# Reshaping a minibinder against a HEAT repeat protein

Target, a HEAT repeat domain-containing protein from the FCB group: MLGRDELRTALRRNDHELIQSELKKHPALIRKIQRMLYDMDEEVRWGAARAFGYASLVFDEEKTRDLLRQLTWMINEESGNDCWFAPQAIGEIGRHKPELVKDFVGCLKEFRKYPDSKIQEGIDYALGILQEAGVNISDESG

Starting minibinder, 90 residues: SSLKEQYKQVAKEFKEELKNLNKELGEPMSDKEVDDLFDELEEPVLEGDGDEVEKIFVDTAAEQEKEPRVMGLLMKAMLTIFEMLDKAEE

The two are predicted to dock like this:
Amino acid sequence: MLGRDELRTALRRNDHELIQSELKKHPALIRKIQRMLYDMDEEVRWGAARAFGYASLVFDEEKTRDLLRQLTWMINEESGNDCWFAPQAIGEIGRHKPELVKDFVGCLKEFRKYPDSKIQEGIDYALGILQEAGVNISDESG
Amino acid sequence: SSLKEQYKQVAKEFKEELKNLNKELGEPMSDKEVDDLFDELEEPVLEGDGDEVEKIFVDTAAEQEKEPRVMGLLMKAMLTIFEMLDKAEE
Repeated sequence: MLGRDELRTALRRNDHELIQSELKKHPALIRKIQRMLYDMDEEVRWGAARAFGYASLVFDEEKTRDLLRQLTWMINEESGNDCWFAPQAIGEIGRHKPELVKDFVGCLKEFRKYPDSKIQEGIDYALGILQEAGVNISDESG
Repeated sequence: SSLKEQYKQVAKEFKEELKNLNKELGEPMSDKEVDDLFDELEEPVLEGDGDEVEKIFVDTAAEQEKEPRVMGLLMKAMLTIFEMLDKAEE
């Protein structure tokens, strides 16, 4: 399994082949990547978000849906530990699996109501990816 | 080996850290629930089996998903144990 410094380097480089290969060998690597959503370095946080997209290409639909649920729990974490890049990670999964992530549009819109500009920016990023992929994000009927 | 000894230290420290996290978050889980969770995690942690540790947290989260404070505790605890396992493996 990749060590911390090797992982941070791979995330910054966007080394998608290495990341996918390592996730296949060691599925628990996704938990190290999840921690990198909190990294002090913004390029590492973006790399981690993109790597969730790559994880959706390696993991089956059930595990990917579990990741999506967990990422939403990170946004609405009541202990004061807001994961500002969890929305971006959801969006990156949506880049590859828009049909899967469209089931989460409703909760993304609810989180957008939260008065935190960083969370709102991440939600807007994720919804933008889904809209570009052809997912209807403007339905207000629910 | 020295790695095996470090996993033993991780298990010991995480048991106390899980109790501390639960207390800090206003005790969303009972003492029994915290003890039961650690009892499931202990062997995989002692073996450095990150895949099984992850599975236990995911399964527990699925059982508790309607309790927002419990979900916050579980996600924070999972991030914590994986950080501790990473440090032990360095």

The site was largely helical. It combined a basic patch (target Arg31, Lys32, Arg35 and Lys63) with a surface suited to packing (target Gln34, Tyr38, Gln70 and Trp73), and the binder met it mainly through helices 3 and 4. Below, residues belong to the binder unless identified as the target's.

All structures and binding effects were computed, not measured. Each design was built on the best so far, called the current lead, beginning with the starting sequence.

## The helices facing the basic patch

Design 1 put phenylalanine in place of both Leu25 and Asp51, and valine in place of Leu79. Leu25 (helix 1) had rested on target Ser79, Asp51 (helix 3) had grazed target Ala28, and Leu79 (helix 4) had lain against target Gln34, Arg35 and Tyr38. Binding was expected to be weaker than the current lead's. No reliable pose emerged. Valine may have been too short, but the swaps could not be separated.

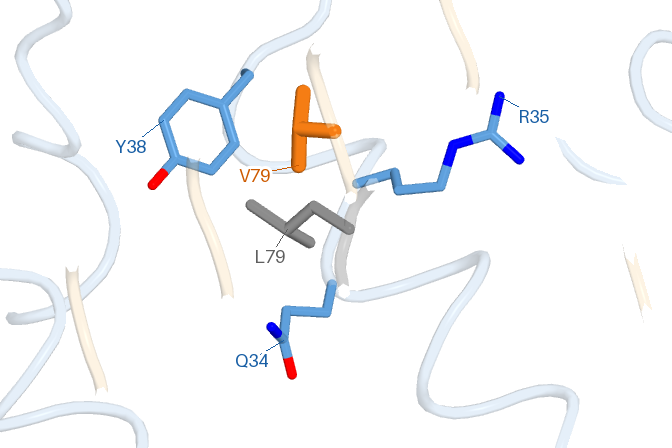
Valine (orange) in place of Leu79 (gray), with target Gln34, Arg35 and Tyr38 in blue. Dashes in these pictures mark polar contacts in a single prediction; a bond that most other predictions lack is treated as absent in the text.

Design 2 had lysine in place of Glu54 and methionine in place of Leu79. Glu54, on helix 3, had formed salt bridges with target Arg31 and Lys63, while Leu79 had reached target Tyr38. Predicted affinity was flagged as down, and the binder's placement was uncertain. A positive lysine facing positive target residues was a plausible cause.

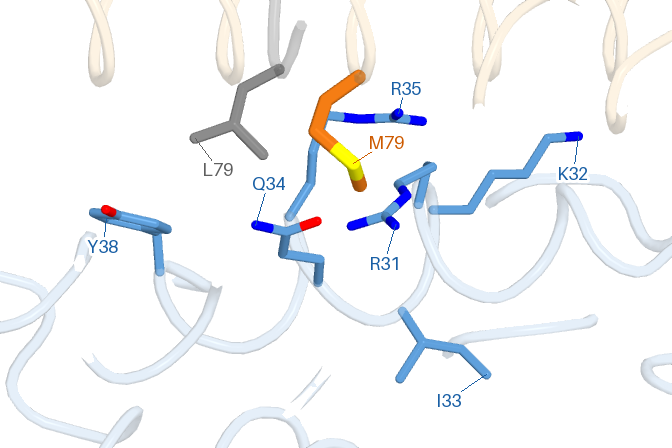
Methionine in place of Leu79, overlaid on the earlier pose near target Gln34, Arg35 and Tyr38.

Design 3 carried only methionine in place of Asp86, a helix 4 residue that had paired with target Lys32 and Arg35. Against the current lead, its modelled hold was looser. No dependable complex formed, probably because neutral methionine could not replace those salt bridges.

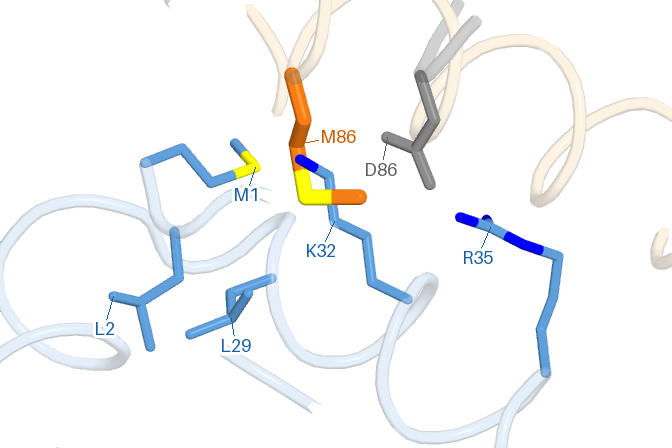
Methionine in place of Asp86, overlaid on the earlier pose near target Lys32 and Arg35.

Design 4 put histidine in place of Asp51, which had only brushed target Ala28. It was predicted to underperform the current lead, and its pose was unresolved. So slight a contact did not explain the result, though negative charge near the basic patch may have mattered.

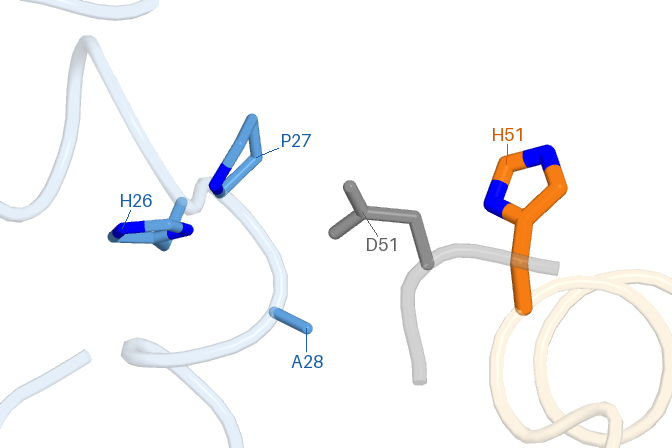
Histidine in place of Asp51, beside target His26, Pro27 and Ala28.

Design 5 had valine in place of Met71 and threonine in place of Phe82. These helix 4 residues had leaned on target Trp73 and Arg31, respectively. There was reason to expect weaker binding. The binder found no clear position, perhaps because the shorter, beta-branched side chains covered less surface and suited a helix poorly.

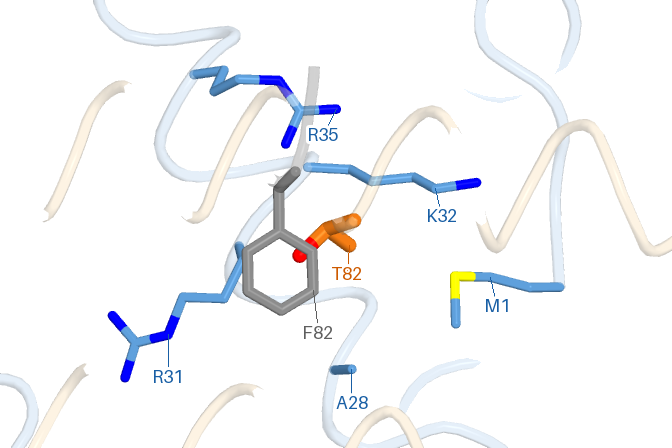
Threonine in place of Phe82, overlaid on the earlier pose near target Arg31, Lys32 and Arg35.

Design 6 put tyrosine in place of Glu54, the partner of target Arg31 and Lys63, and leucine in place of Arg69, which had skimmed target Glu78 from helix 4. Expected binding fell below the current lead's. No contacts could be trusted, but the missing acid at position 54 was again a suspect.

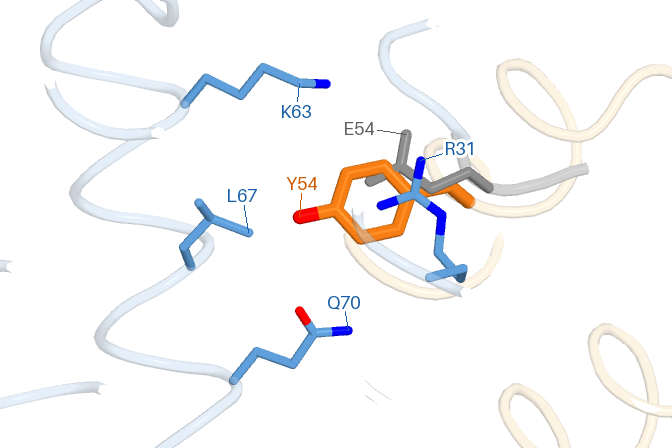
Tyrosine in place of Glu54, with target Arg31, Lys63 and Gln70.

## Helix 4 and the supporting helices

Design 7 combined glutamate in place of Asp35, tyrosine in place of Met78 and glutamine in place of Phe82. Asp35 (helix 2) had made no lasting contact, Met78 (helix 4) had grazed target Gln34 and Gln70, and Phe82 had covered target Arg31. Computed affinity went down, with no settled pose. Losing the ring at position 82 may have contributed.

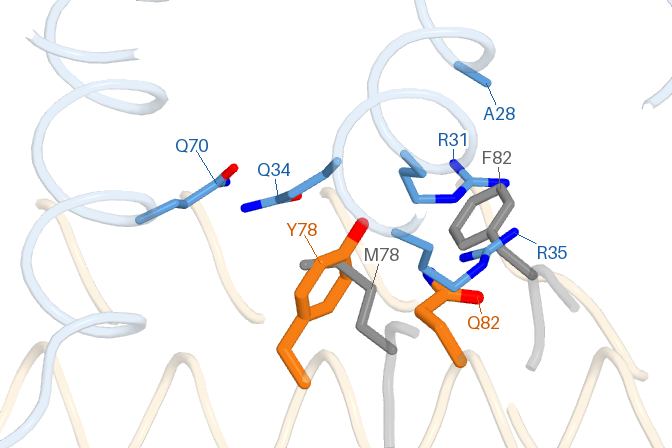
Tyrosine in place of Met78 and glutamine in place of Phe82, near target Arg31, Gln34 and Gln70.

Design 8 put tyrosine in place of both Arg69 and Glu83, and tryptophan in place of Phe82. Arg69 had brushed target Glu78, Phe82 had met target Arg31, and Glu83 had lain along target Arg35. The predicted grip was looser than the current lead's, and the geometry was unclear. Added bulk or lost charges could have been responsible.

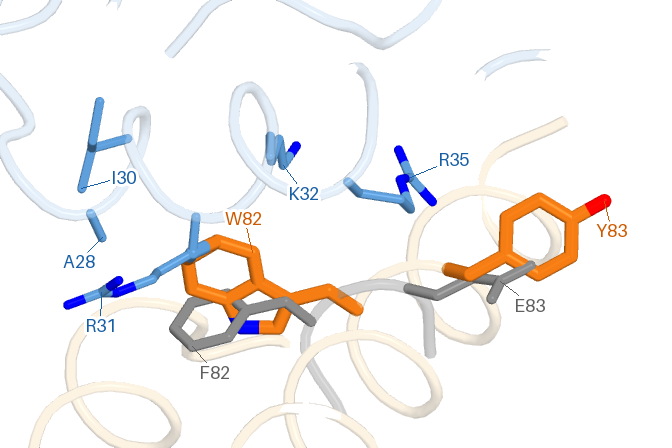
Tryptophan in place of Phe82 and tyrosine in place of Glu83, near target Arg31, Lys32 and Arg35.

Design 9 had leucine in place of Asp51, near target Ala28, and threonine in place of Glu83, which had touched target Arg35. In the model it underperformed the current lead and gave no credible pose. Removing these acids plausibly reduced attraction to the basic patch.

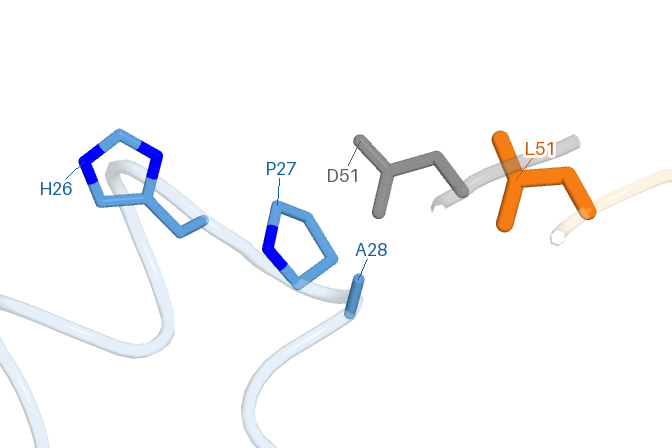
Leucine in place of Asp51, beside target His26, Pro27 and Ala28.

Design 10 put isoleucine in place of Val45, a helix 2 residue with no persistent target contact. There was reason to expect much stronger binding, and it became the current lead. Ile45 made no lasting contact either, although Arg69 gained a salt bridge to target Glu78. The extra carbon may have improved internal packing and steadied the binding helices; contacts alone did not explain so large a gain.

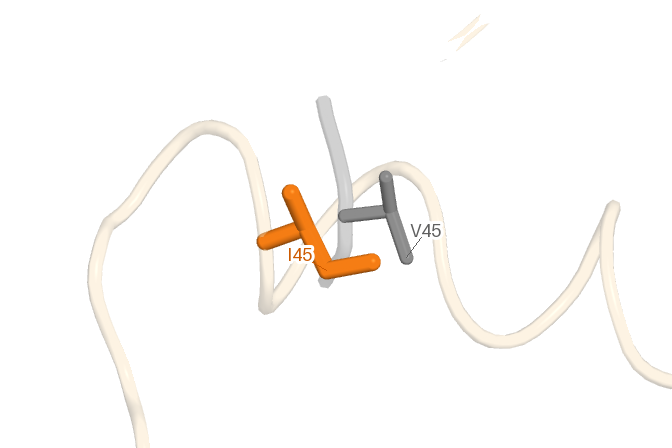
Isoleucine in place of Val45, with the old binder overlaid on the new pose and no target residue close enough to draw.

Design 11 had phenylalanine in place of Leu79, tyrosine in place of Phe82 and aspartate in place of Glu83. In the current lead, Leu79 had contacted target Gln34, Arg35, Tyr38 and Met74, Phe82 had rested on target Arg31, and Glu83 had paired with target Arg35. Binding was expected to be stronger, and all three swaps were kept. Phe79 and Asp83 retained those partners, Tyr82 also reached target Arg35, and Asp86 regained a salt bridge to target Lys32. Fuller packing around the target's arginines was a likely benefit, though no single swap could be credited.

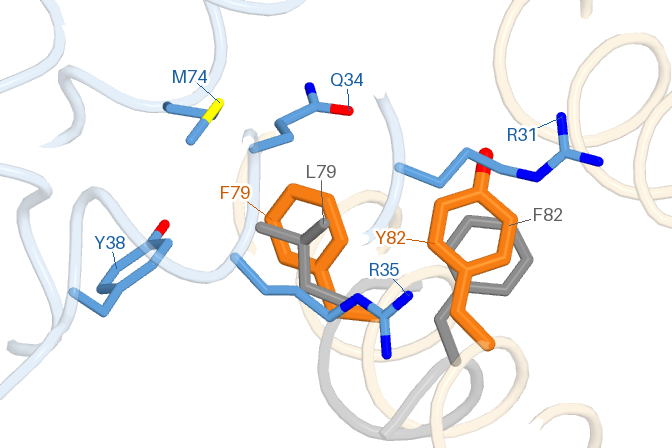
Phenylalanine in place of Leu79 and tyrosine in place of Phe82, with target Arg31, Arg35, Tyr38 and Met74.

Design 12 put tyrosine in place of Glu17, on helix 1 without stable target contact, and glutamine in place of Met71, which had rested on target Trp73. Predicted affinity was flagged as up, and both swaps entered the current lead. Tyr17 stayed out of regular contact and Gln71 still lay against target Trp73, so the contacts left the gain unexplained.

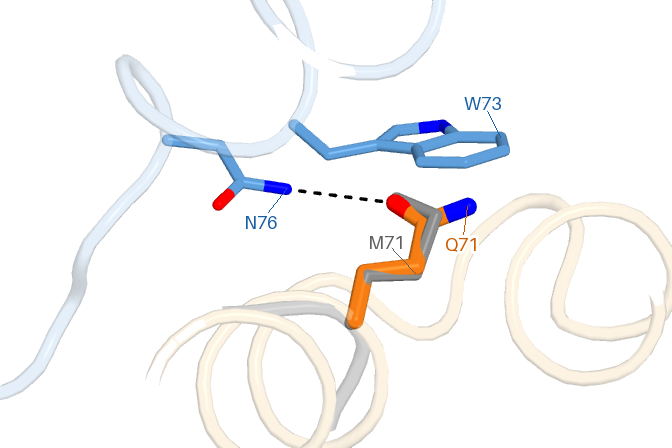
Glutamine in place of Met71, beside target Trp73 and Asn76.

## Around target Arg31, Gln34 and Gln70

Design 13 put leucine in place of both Ala61 and Phe79, and phenylalanine in place of Tyr82. Ala61 (helix 3) had sat against target Trp73, Phe79 against target Gln34, Arg35, Tyr38 and Met74, and Tyr82 against target Arg31 and Arg35. The modelled hold was far looser than the current lead's. Leu61 merely grazed target Gln70, while Leu79 lost target Tyr38 and Met74, and Phe82 traded target Arg35 for target Ala28. Val58 also left target Gln70, and Ala62 left target Trp73. The bulkier Leu61 may have wedged helix 3 away.

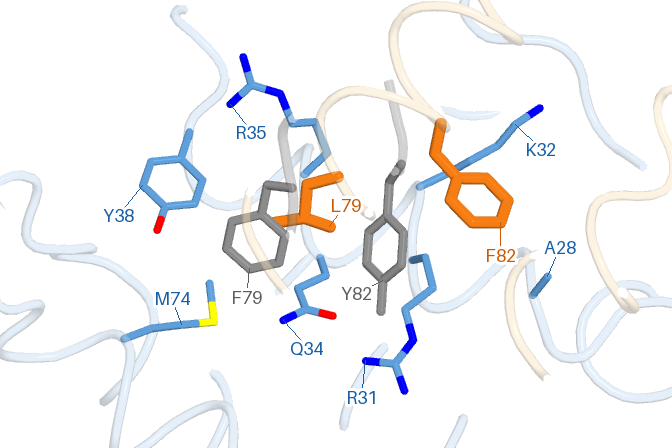
Leucine in place of Phe79 and phenylalanine in place of Tyr82, with target Arg31, Arg35, Tyr38 and Met74.

Design 14 had leucine in place of Phe79, histidine in place of Tyr82 and glutamate in place of Asp83, all residues that had touched target Arg35. It was predicted to underperform the current lead by a wide margin. The pose shifted: Leu79 kept only target Gln34, His82 kept only target Arg31, and Glu83 met target Arg35 without a salt bridge. Asp51 moved from target Arg31 to target His26 and Ala28, and Glu54 and Val58 lost target Gln70. Poorer anchoring at target Arg35 may have let the binder slide.

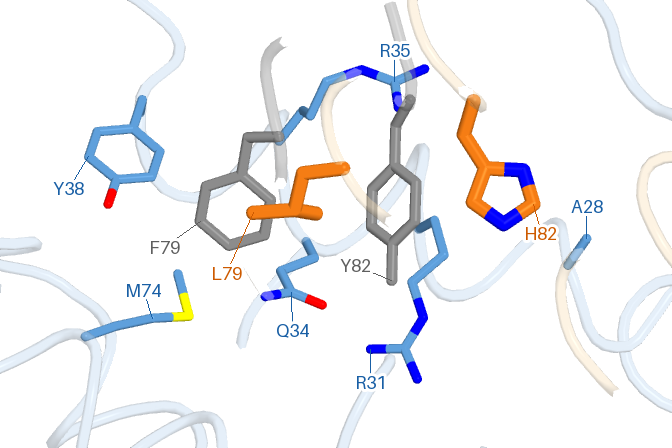
Leucine in place of Phe79 and histidine in place of Tyr82, with target Arg31, Gln34, Arg35 and Tyr38.

Design 15 put phenylalanine in place of Glu54 and glutamine in place of Asp86. Glu54 had paired with target Arg31 and Lys63 and hydrogen-bonded to target Gln70; Asp86 had paired with target Lys32 and Arg35. There was reason to expect much weaker binding. No convincing pose remained, presumably because neutral side chains could not sustain the salt bridges.

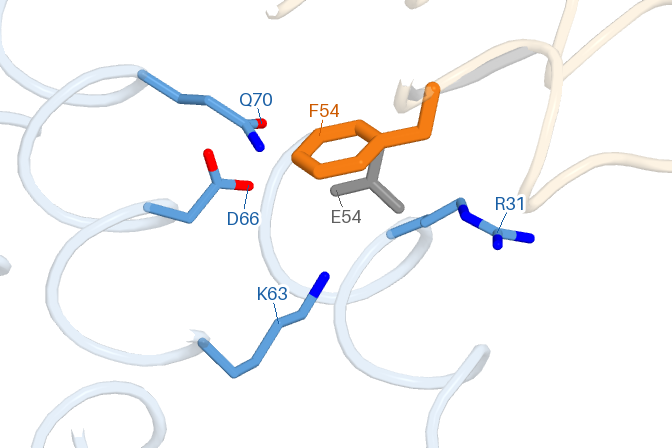
Phenylalanine in place of Glu54, overlaid on the earlier pose near target Arg31, Lys63 and Gln70.

Design 16 carried only leucine in place of Phe79, which had spanned target Gln34, Arg35, Tyr38 and Met74. Expected binding was on par with the current lead's, and Phe79 stayed. Leucine kept all those partners except target Arg35, and Arg69 formed a salt bridge with target Glu78. Either hydrophobic residue apparently sufficed, so this swap alone could not account for designs 13 and 14.

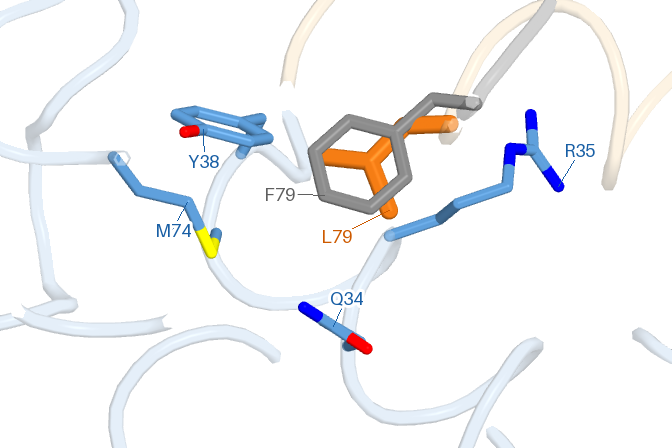
Leucine in place of Phe79, with target Gln34, Arg35, Tyr38 and Met74.

Design 17 combined leucine in place of Glu54, threonine in place of Arg69 and phenylalanine in place of Tyr82. Glu54 had engaged target Arg31, Lys63 and Gln70, Arg69 had touched target Glu78, and Tyr82 had covered target Arg31 and Arg35. Computed affinity dropped sharply, leaving no trustworthy pose. The swaps were confounded, but every design that removed Glu54 had fared worse.

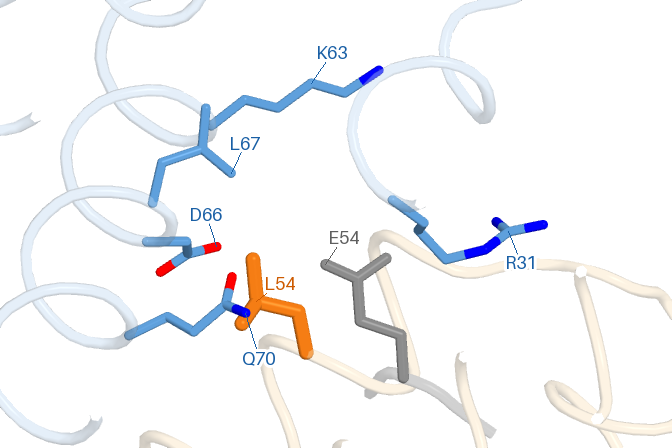
Leucine in place of Glu54, with target Arg31, Lys63 and Gln70.

Design 18 isolated histidine in place of Tyr82, whose ring had lain across target Arg31 and Arg35. Against the current lead, its predicted hold was far looser. His82 reached only target Arg31, and salt bridges disappeared between Asp83 and target Arg35 and between Asp86 and target Lys32. The larger tyrosine may have helped position the target's basic side chains for those acids.

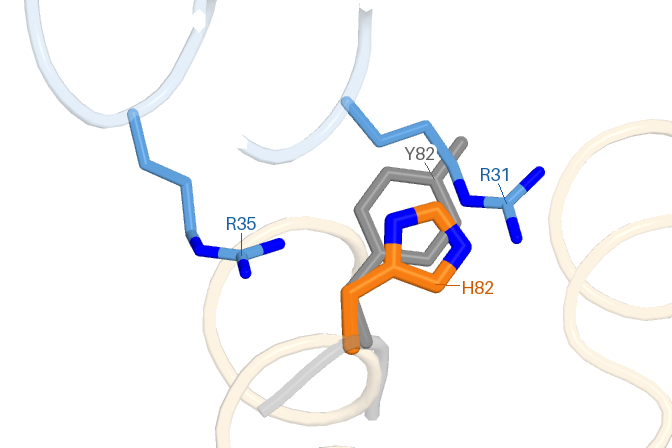
Histidine in place of Tyr82, beside target Arg31 and Arg35.

Design 19 had asparagine in place of Gly50, isoleucine in place of Lys76 and tyrosine in place of Met78. The Gly50 backbone (helix 3) had hydrogen-bonded to target Arg31, while Lys76 and Met78 (helix 4) had brushed target Asn81 and Gln70, respectively. It was predicted to fall far short of the current lead and could not be placed reliably. Asparagine may have disturbed the backbone, or tyrosine may have crowded the interface.

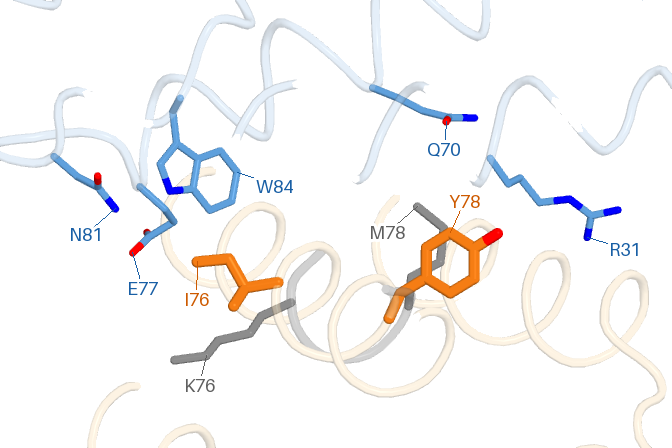
Isoleucine in place of Lys76 and tyrosine in place of Met78, near target Arg31, Gln70 and Asn81.

## The whole interface

Design 12 was the best overall, with a confidently modelled interface and far better predicted binding than the start. It carried Tyr17, Ile45, Gln71, Phe79, Tyr82 and Asp83.

Final sequence: SSLKEQYKQVAKEFKEYLKNLNKELGEPMSDKEVDDLFDELEEPILEGDGDEVEKIFVDTAAEQEKEPRVQGLLMKAMFTIYDMLDKAEE

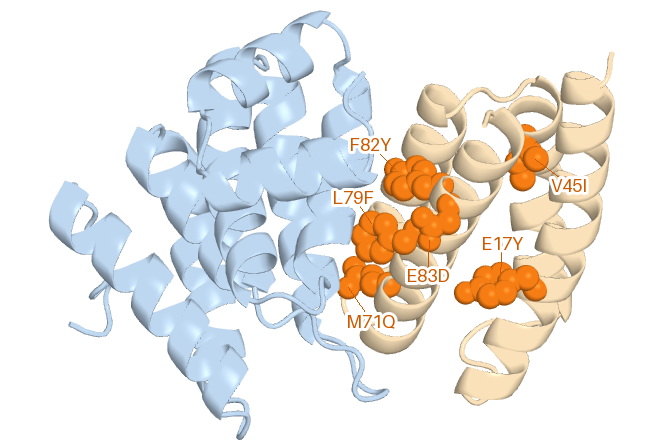
The final complex, with the target pale blue, the binder pale orange and side chains that differ from the start as orange spheres.

The predictions favored acids facing the basic patch: Asp51 toward target Arg31, Glu54 toward target Arg31 and Lys63, Asp83 toward target Arg35, and Asp86 toward target Lys32 and Arg35. Beside these, they favored tyrosine at position 82 across the target's arginines, and phenylalanine or leucine at position 79 against target Tyr38 and Met74.

Target Trp73 was surrounded by Val58, Gln71, Met75 and the small Ala61 and Ala62, while the Gly50 backbone met target Arg31. Away from the contact face, isoleucine at position 45 gave the largest predicted gain.

The predictions argued most directly against losing the acids at positions 51 and 86 and against histidine at position 82. Evidence from combined swaps also discouraged replacing Glu54, enlarging Ala61 or placing tyrosine at position 78.